The starting design was a nanobody against an ATP synthase F1 complex delta/epsilon subunit N-terminal domain-containing protein from a Candidatus Saccharibacteria bacterium.

Target sequence: MAFGKKKAAVAPKEEAKPQKKEELKDEKGKPLMHVKVYAPFKNYFDEPAYSISAENHTGPFDILPRHHNFMTLMSACEMKIVAPTGDKTIRITRAVMHVKADQVVVFLDV

Starting nanobody: QVQLQESGGGSVQAGGSLTLSCAASGYISDFNLVGWFRQAPGKENEGVAAILLFTGSKTYADSVKGRFTISRDNAKDTVYLRMNSLKPEDTAIYYCASRDISIDTSGRYRYWGQGTQVTVSS

Backbone model:
Amino acid sequence: MAFGKKKAAVAPKEEAKPQKKEELKDEKGKPLMHVKVYAPFKNYFDEPAYSISAENHTGPFDILPRHHNFMTLMSACEMKIVAPTGDKTIRITRAVMHVKADQVVVFLDV
Amino acid sequence: QVQLQESGGGSVQAGGSLTLSCAASGYISDFNLVGWFRQAPGKENEGVAAILLFTGSKTYADSVKGRFTISRDNAKDTVYLRMNSLKPEDTAIYYCASRDISIDTSGRYRYWGQGTQVTVSS
Repeated sequence: MAFGKKKAAVAPKEEAKPQKKEELKDEKGKPLMHVKVYAPFKNYFDEPAYSISAENHTGPFDILPRHHNFMTLMSACEMKIVAPTGDKTIRITRAVMHVKADQVVVFLDV
Repeated sequence: QVQLQESGGGSVQAGGSLTLSCAASGYISDFNLVGWFRQAPGKENEGVAAILLFTGSKTYADSVKGRFTISRDNAKDTVYLRMNSLKPEDTAIYYCASRDISIDTSGRYRYWGQGTQVTVSS
């Protein structure tokens, strides 16, 4: 018996195959999400992370792994990413953040 | 499926102006980022200008800031690149490209036009 839970539930219909599917975790089992931060012609970050802190029109907010789908226009802030490779801060003037299926994509310079 | 078609290329003397158009057929959501890229002979492909349709936010390469303006026609699914004060260094094939930032996590522009030649003579 390979898993107690069958992955099929993960992406039953659309899944070509990449699953974050398996919930991303560090060596101690702490949850991770994959974070990507892009600008139109440059990539700034593409690594797993424990959390992101940022701001939008309602004020400060945090995104953690397993977050529901979420899309927001970010306000000017210092976006903080806590990651296994170390903490990173990226200054945001305006950006779009899209959270889906333990992936967080931040598109800068919007 | 999205198809992009560039037009407006041609030859012009240095100091002149041209306006390129990128017409889209098929559905393009407001979460599309539409960009112009160019490739000169012997050089790598480079990004020139981009506009995020959702916000109208614009980005330019340093080499064209102040001379080029990207814009869109809200009614016609068309993105424009107005090129002023053209220099011989601007000579290249110009490509329109797009990606949907709400669904595309790859960092790549997914759809590309066939290109239009711009030639700037001294």

Every structure and outcome here was computed, and nothing was measured. Numbering runs sequentially along each chain, without an antibody scheme.

The nanobody gathered L33, F37, A50, T59 and Y109 around the target's P40–F41 loop. In CDR2, L52, T55 and S57 met the target's tail, D109 and V110. Along the target's strands, binder F31 lay against M71, binder I101 against F107 and binder T105 against V105, while the CDR3 backbone hydrogen-bonded to target K36 and H98.

## Trial 1: T55I and T105S

With T55I and T105S, predicted binding was essentially unchanged. Isoleucine, lacking a hydroxyl, gave up the hydrogen bond to the target's V110 backbone, and serine lost threonine's hold on target K36 and V105 as the pose shifted. The contacts did not explain why this cost so little. The starting design remained the current lead.

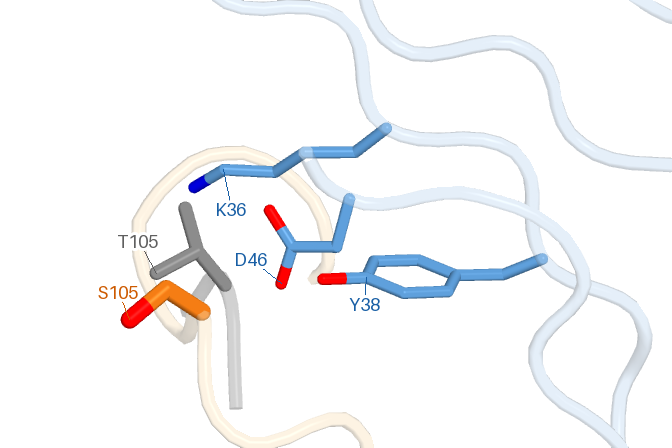
T105S near target K36, Y38 and D46, with the old binder laid onto the new pose, the old side chain gray, the new one orange and target residues blue. In every panel, a dashed line is a polar contact in that particular model; the text goes by what most predictions agree on, which may be fewer bonds.

## Trial 2: T105S and S106D

Pairing T105S with S106D improved predicted binding, and both were carried forward. Serine only grazed target K36, and aspartate, like its predecessor, only grazed target Y38. However, the pose shifted: binder S102 lost its hydrogen bond to target H98, while binder R99 bonded to target A39, P40 and N43. The benefit may therefore have been indirect.

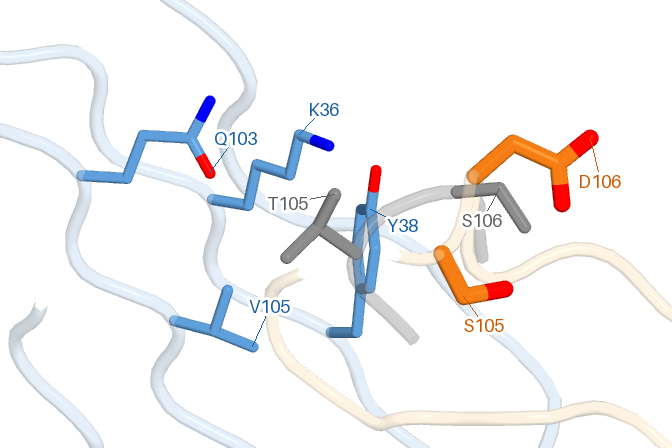
T105S and S106D beside target K36, Y38, Q103 and V105.

## Trial 3: F54L and S102T

After F54L and S102T, predicted affinity rose, making this the current lead. Leucine surrendered phenylalanine's contact with target M71, and threonine just reached target H98. Binder R99 lost its recent hydrogen bonds, but binder I101 settled against target V96. That nonpolar packing may have helped, though neither substitution could be credited alone.

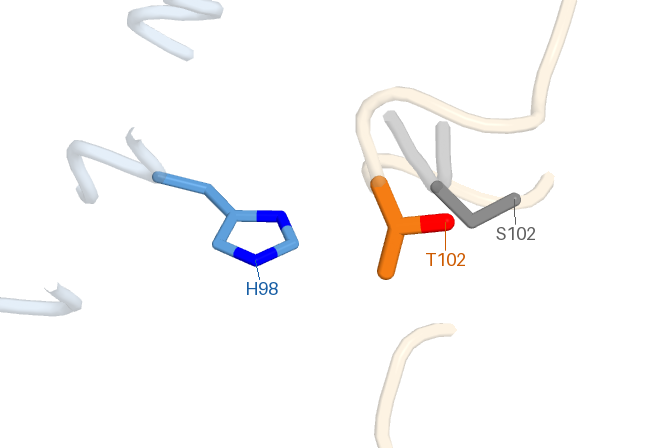
S102T beside target H98.

## Trial 4: I103V and G107V

I103V with G107V was disfavored by the calculation. Position 103 had no lasting target contact before or after. Valine 107 pressed against target N43, which glycine had only brushed, and the pose moved. A branched side chain may have suited this stretch of CDR3 less well than flexible glycine.

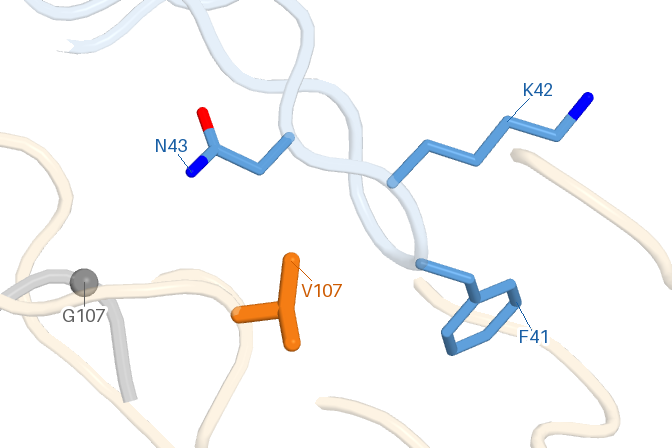
G107V near target F41, K42 and N43, with the old binder laid onto the new pose.

## Trial 5: I103K and S105P

The design carrying I103K and S105P was predicted to bind more weakly. Lysine, like isoleucine, found no stable partner. In a shifted pose, the backbone at 105 went from skimming target K36 to hydrogen-bonding with it and target Y38, so the contacts left the decline unexplained.

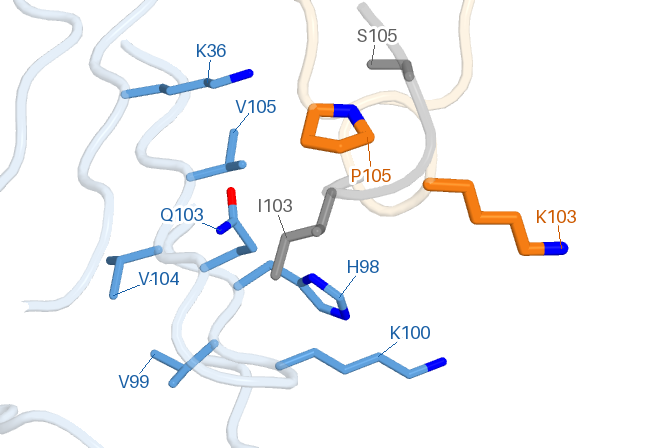
I103K and S105P with target residues including K36, H98, Q103 and V105.

## Trial 6: F31A and G107D

F31A and G107D sharply reduced predicted binding. Alanine could not reach target M71 as the aromatic ring had, and binder A50 left target F41 as the pose changed. Aspartate gained a hydrogen bond to target N43 and new packing appeared elsewhere, apparently without making up the difference.

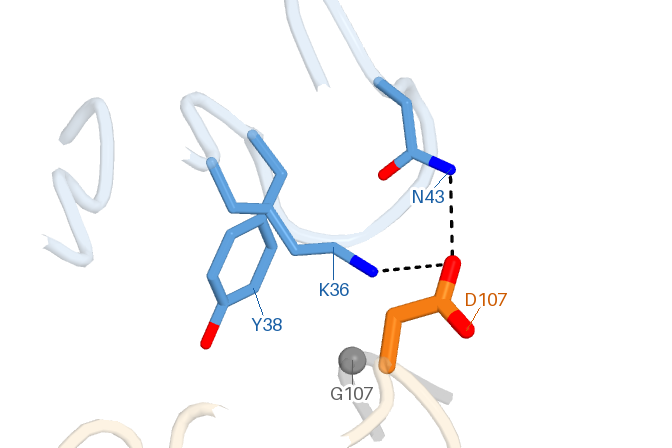
G107D among target K36, Y38 and N43.

## Trial 7: I101T and G107P

With I101T and G107P, predicted affinity fell. The smaller, more polar threonine kept target F107 but lost target V96, while proline leaned on target Y38. Valine, aspartate and proline at 107 had each added contact in a disfavored design, suggesting a preference for glycine, although none was tested alone.

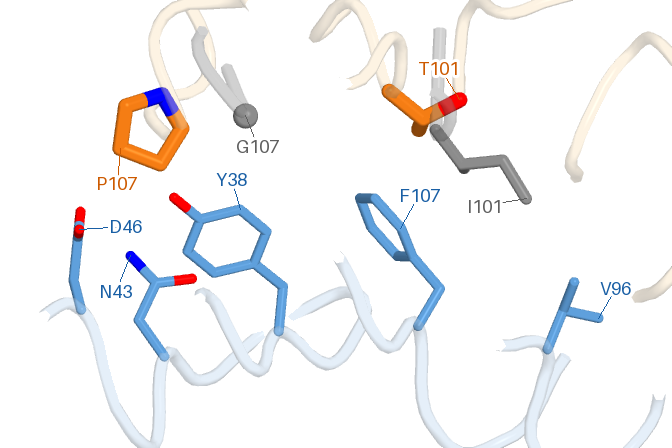
I101T and G107P with target Y38, N43, D46, V96 and F107.

## Trial 8: S57G and R99L

The nanobody with S57G and R99L was predicted to bind far more tightly and became the current lead. Glycine gave up serine's hydrogen bonds to target R94 and V110, while leucine lay against target F107 as arginine had. No added contact explained the gain. Glycine may have eased the fit by the target's tail, and uncharged leucine may have better suited the aromatic ring.

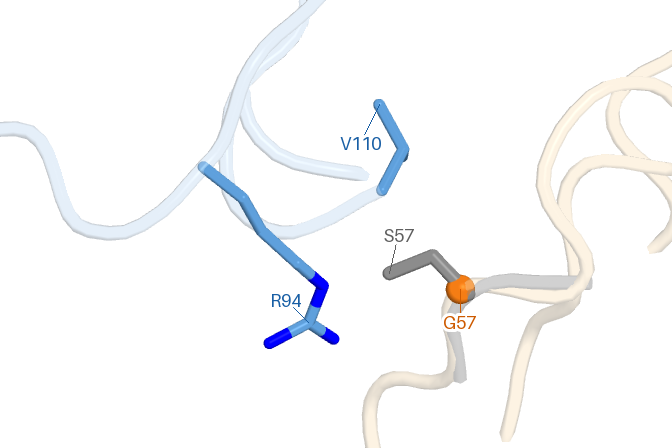
S57G near target R94 and V110, with the old binder laid onto the new pose.

## Trial 9: Y27F and T59I

Y27F and T59I were strongly disfavored by the calculation. Neither residue at 27 engaged the target steadily. Isoleucine 59 still touched target P40 and D109, but lost threonine's packing against target F41 and its hydrogen bond to the D109 backbone. That made position 59 the likelier cause.

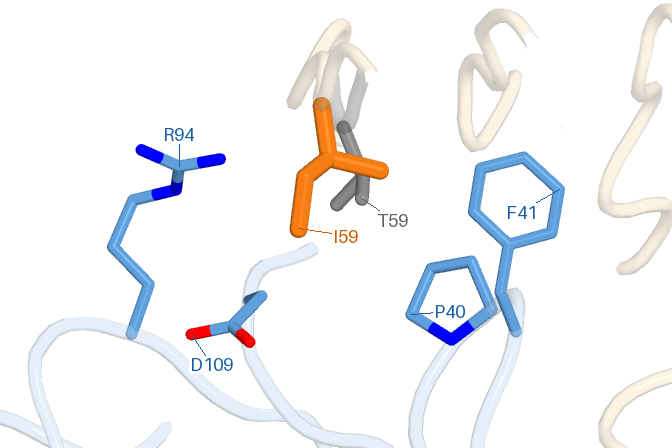
T59I among target P40, F41, R94 and D109.

## Trial 10: F31N and S105P

With F31N and S105P, predicted affinity fell steeply. In the current lead, serine 105 already bonded through its backbone to target K36 and Y38, and proline preserved this. Polar asparagine, however, kept little of phenylalanine's contact with target M71. As with alanine, the result suggested that this methionine needed a large nonpolar partner.

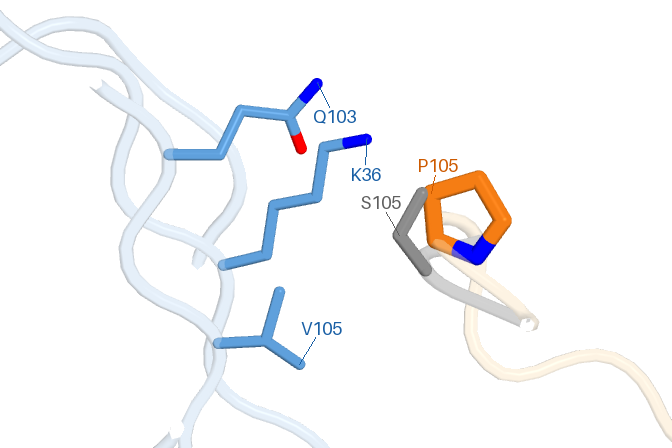
S105P beside target K36, Q103 and V105.

## Trial 11: L52I and G57D

L52I together with G57D greatly reduced predicted binding. Isoleucine lost leucine's contact with target V110. Aspartate formed a salt bridge with target R94, but also approached the negative charge of target D109. The pose shifted and binder K58 and T59 lost their hydrogen bonds, so crowding or repulsion may have outweighed the salt bridge.

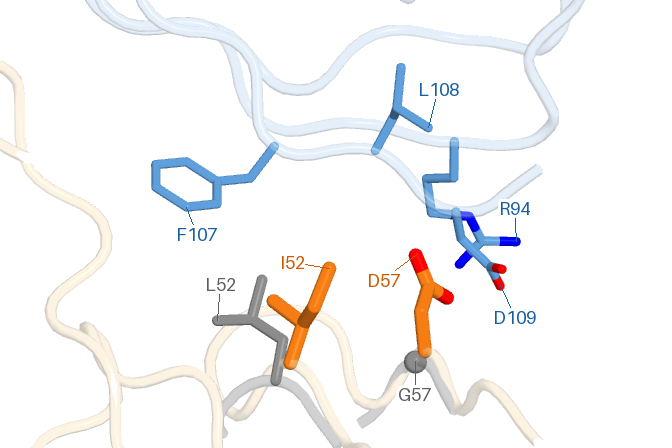
L52I and G57D near target R94, F107, L108 and D109, with the old binder laid onto the new pose.

## Trial 12: L33E and T59V

The L33E and T59V variant was predicted to bind much more weakly. Glutamate stayed against target P40 and F107, probably a costly setting for a charge. Valine retained threonine's loop packing but, like isoleucine, had no hydroxyl for the target's D109 backbone. The pose moved, and binder L52, K58 and Y109 also lost contacts.

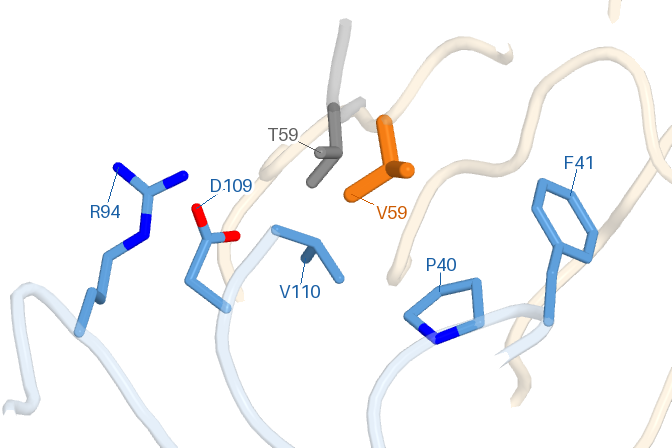
T59V among target P40, F41, R94, D109 and V110.

## Trial 13: L52F and I101Y

L52F and I101Y brought a large fall in predicted affinity. Phenylalanine kept target V110 and added target V96, while tyrosine traded V96 for V110. Binder L33, A50 and K58 each lost a contact, suggesting that the larger rings disturbed the surrounding fit.

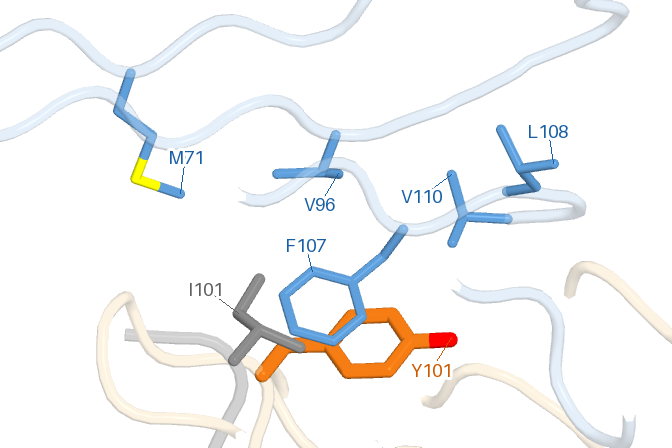
I101Y with target M71, V96, F107, L108 and V110.

## Trial 14: Y27H and I101V

With Y27H and I101V, predicted binding was reduced. Position 27 still made no lasting contact. Valine kept target V96 and F107 and added a backbone hydrogen bond to target H98. Yet binder L33 lost target F107 and binder S105 lost target K36, so the shorter side chain may have unsettled other contacts.

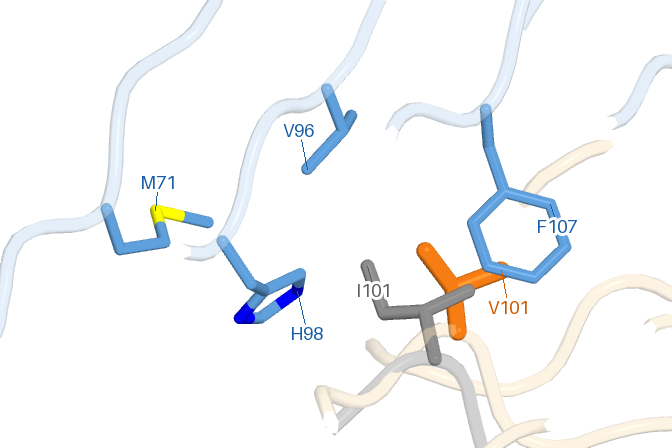
I101V with target M71, V96, H98 and F107.

## Trial 15: I28M and S105G

The substitutions I28M and S105G were disfavored by the calculation. Neither residue at 28 held the target, while glycine lost serine's backbone hydrogen bonds to target K36 and Y38. Added flexibility may have loosened CDR3. The pose also shifted, breaking the hydrogen bonds from binder K58 and T59.

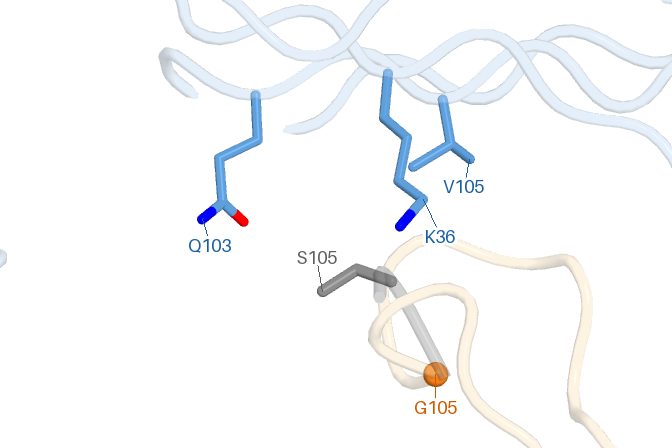
S105G beside target K36, Q103 and V105.

## Trial 16: L54F and G57S

L54F and G57S restored starting residues, and predicted affinity dropped sharply. Either residue at 54 only brushed target L73. Serine regained its hydrogen bonds to target R94 and V110, but binder L33 exchanged target F107 for V110. This supported a preference for glycine at 57, without isolating it from the substitution at 54.

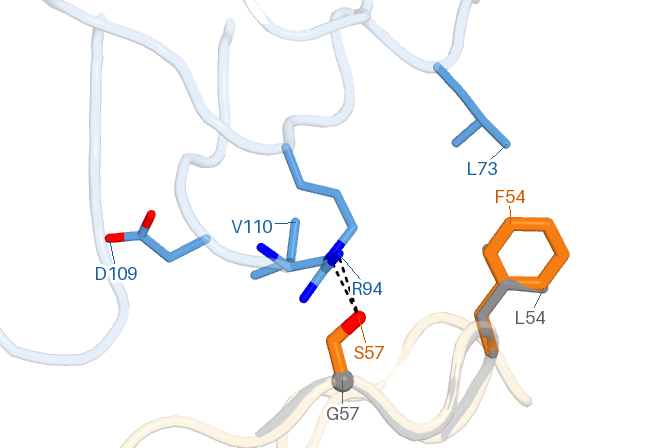
L54F and G57S near target L73, R94, D109 and V110, with the old binder laid onto the new pose.

## The resulting design and the target's preferences

The best design came from trial 8 and carried F54L, S57G, R99L, S102T, T105S and S106D. It was predicted to bind far more tightly than the start, with a confidently modelled interface.

Final nanobody: QVQLQESGGGSVQAGGSLTLSCAASGYISDFNLVGWFRQAPGKENEGVAAILLLTGGKTYADSVKGRFTISRDNAKDTVYLRMNSLKPEDTAIYYCASLDITIDSDGRYRYWGQGTQVTVSS

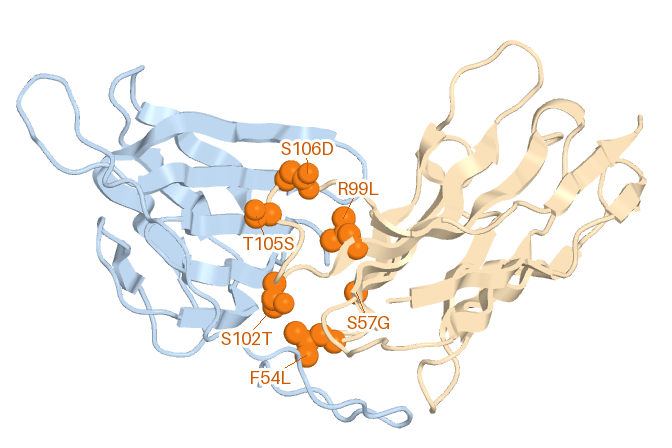
The whole final complex, with the target pale blue, the binder pale orange and side chains that differ from the start as orange spheres.

Because substitutions came in pairs, preferences at single positions remained inferences. The predictions favored a fitted nonpolar core: binder F31 on target M71, binder L33 on target P40 and F107, binder L52 on target V110, and binder L99 and I101 on target F107, with I101 also reaching target V96. Binder F37 and A50, never varied, covered target F41.

Around that core, they favored threonine at binder position 59, combining packing with a hydrogen bond, serine at 105 with its backbone against target K36 and Y38, and glycine at binder positions 57 and 107. They disfavored binders with a small or polar residue at 31, a charge at 33, aromatic rings at 52 and 101, or a shorter side chain at 101. An extra hydrogen bond or salt bridge was no assurance of better predicted binding, especially when core packing was lost alongside it.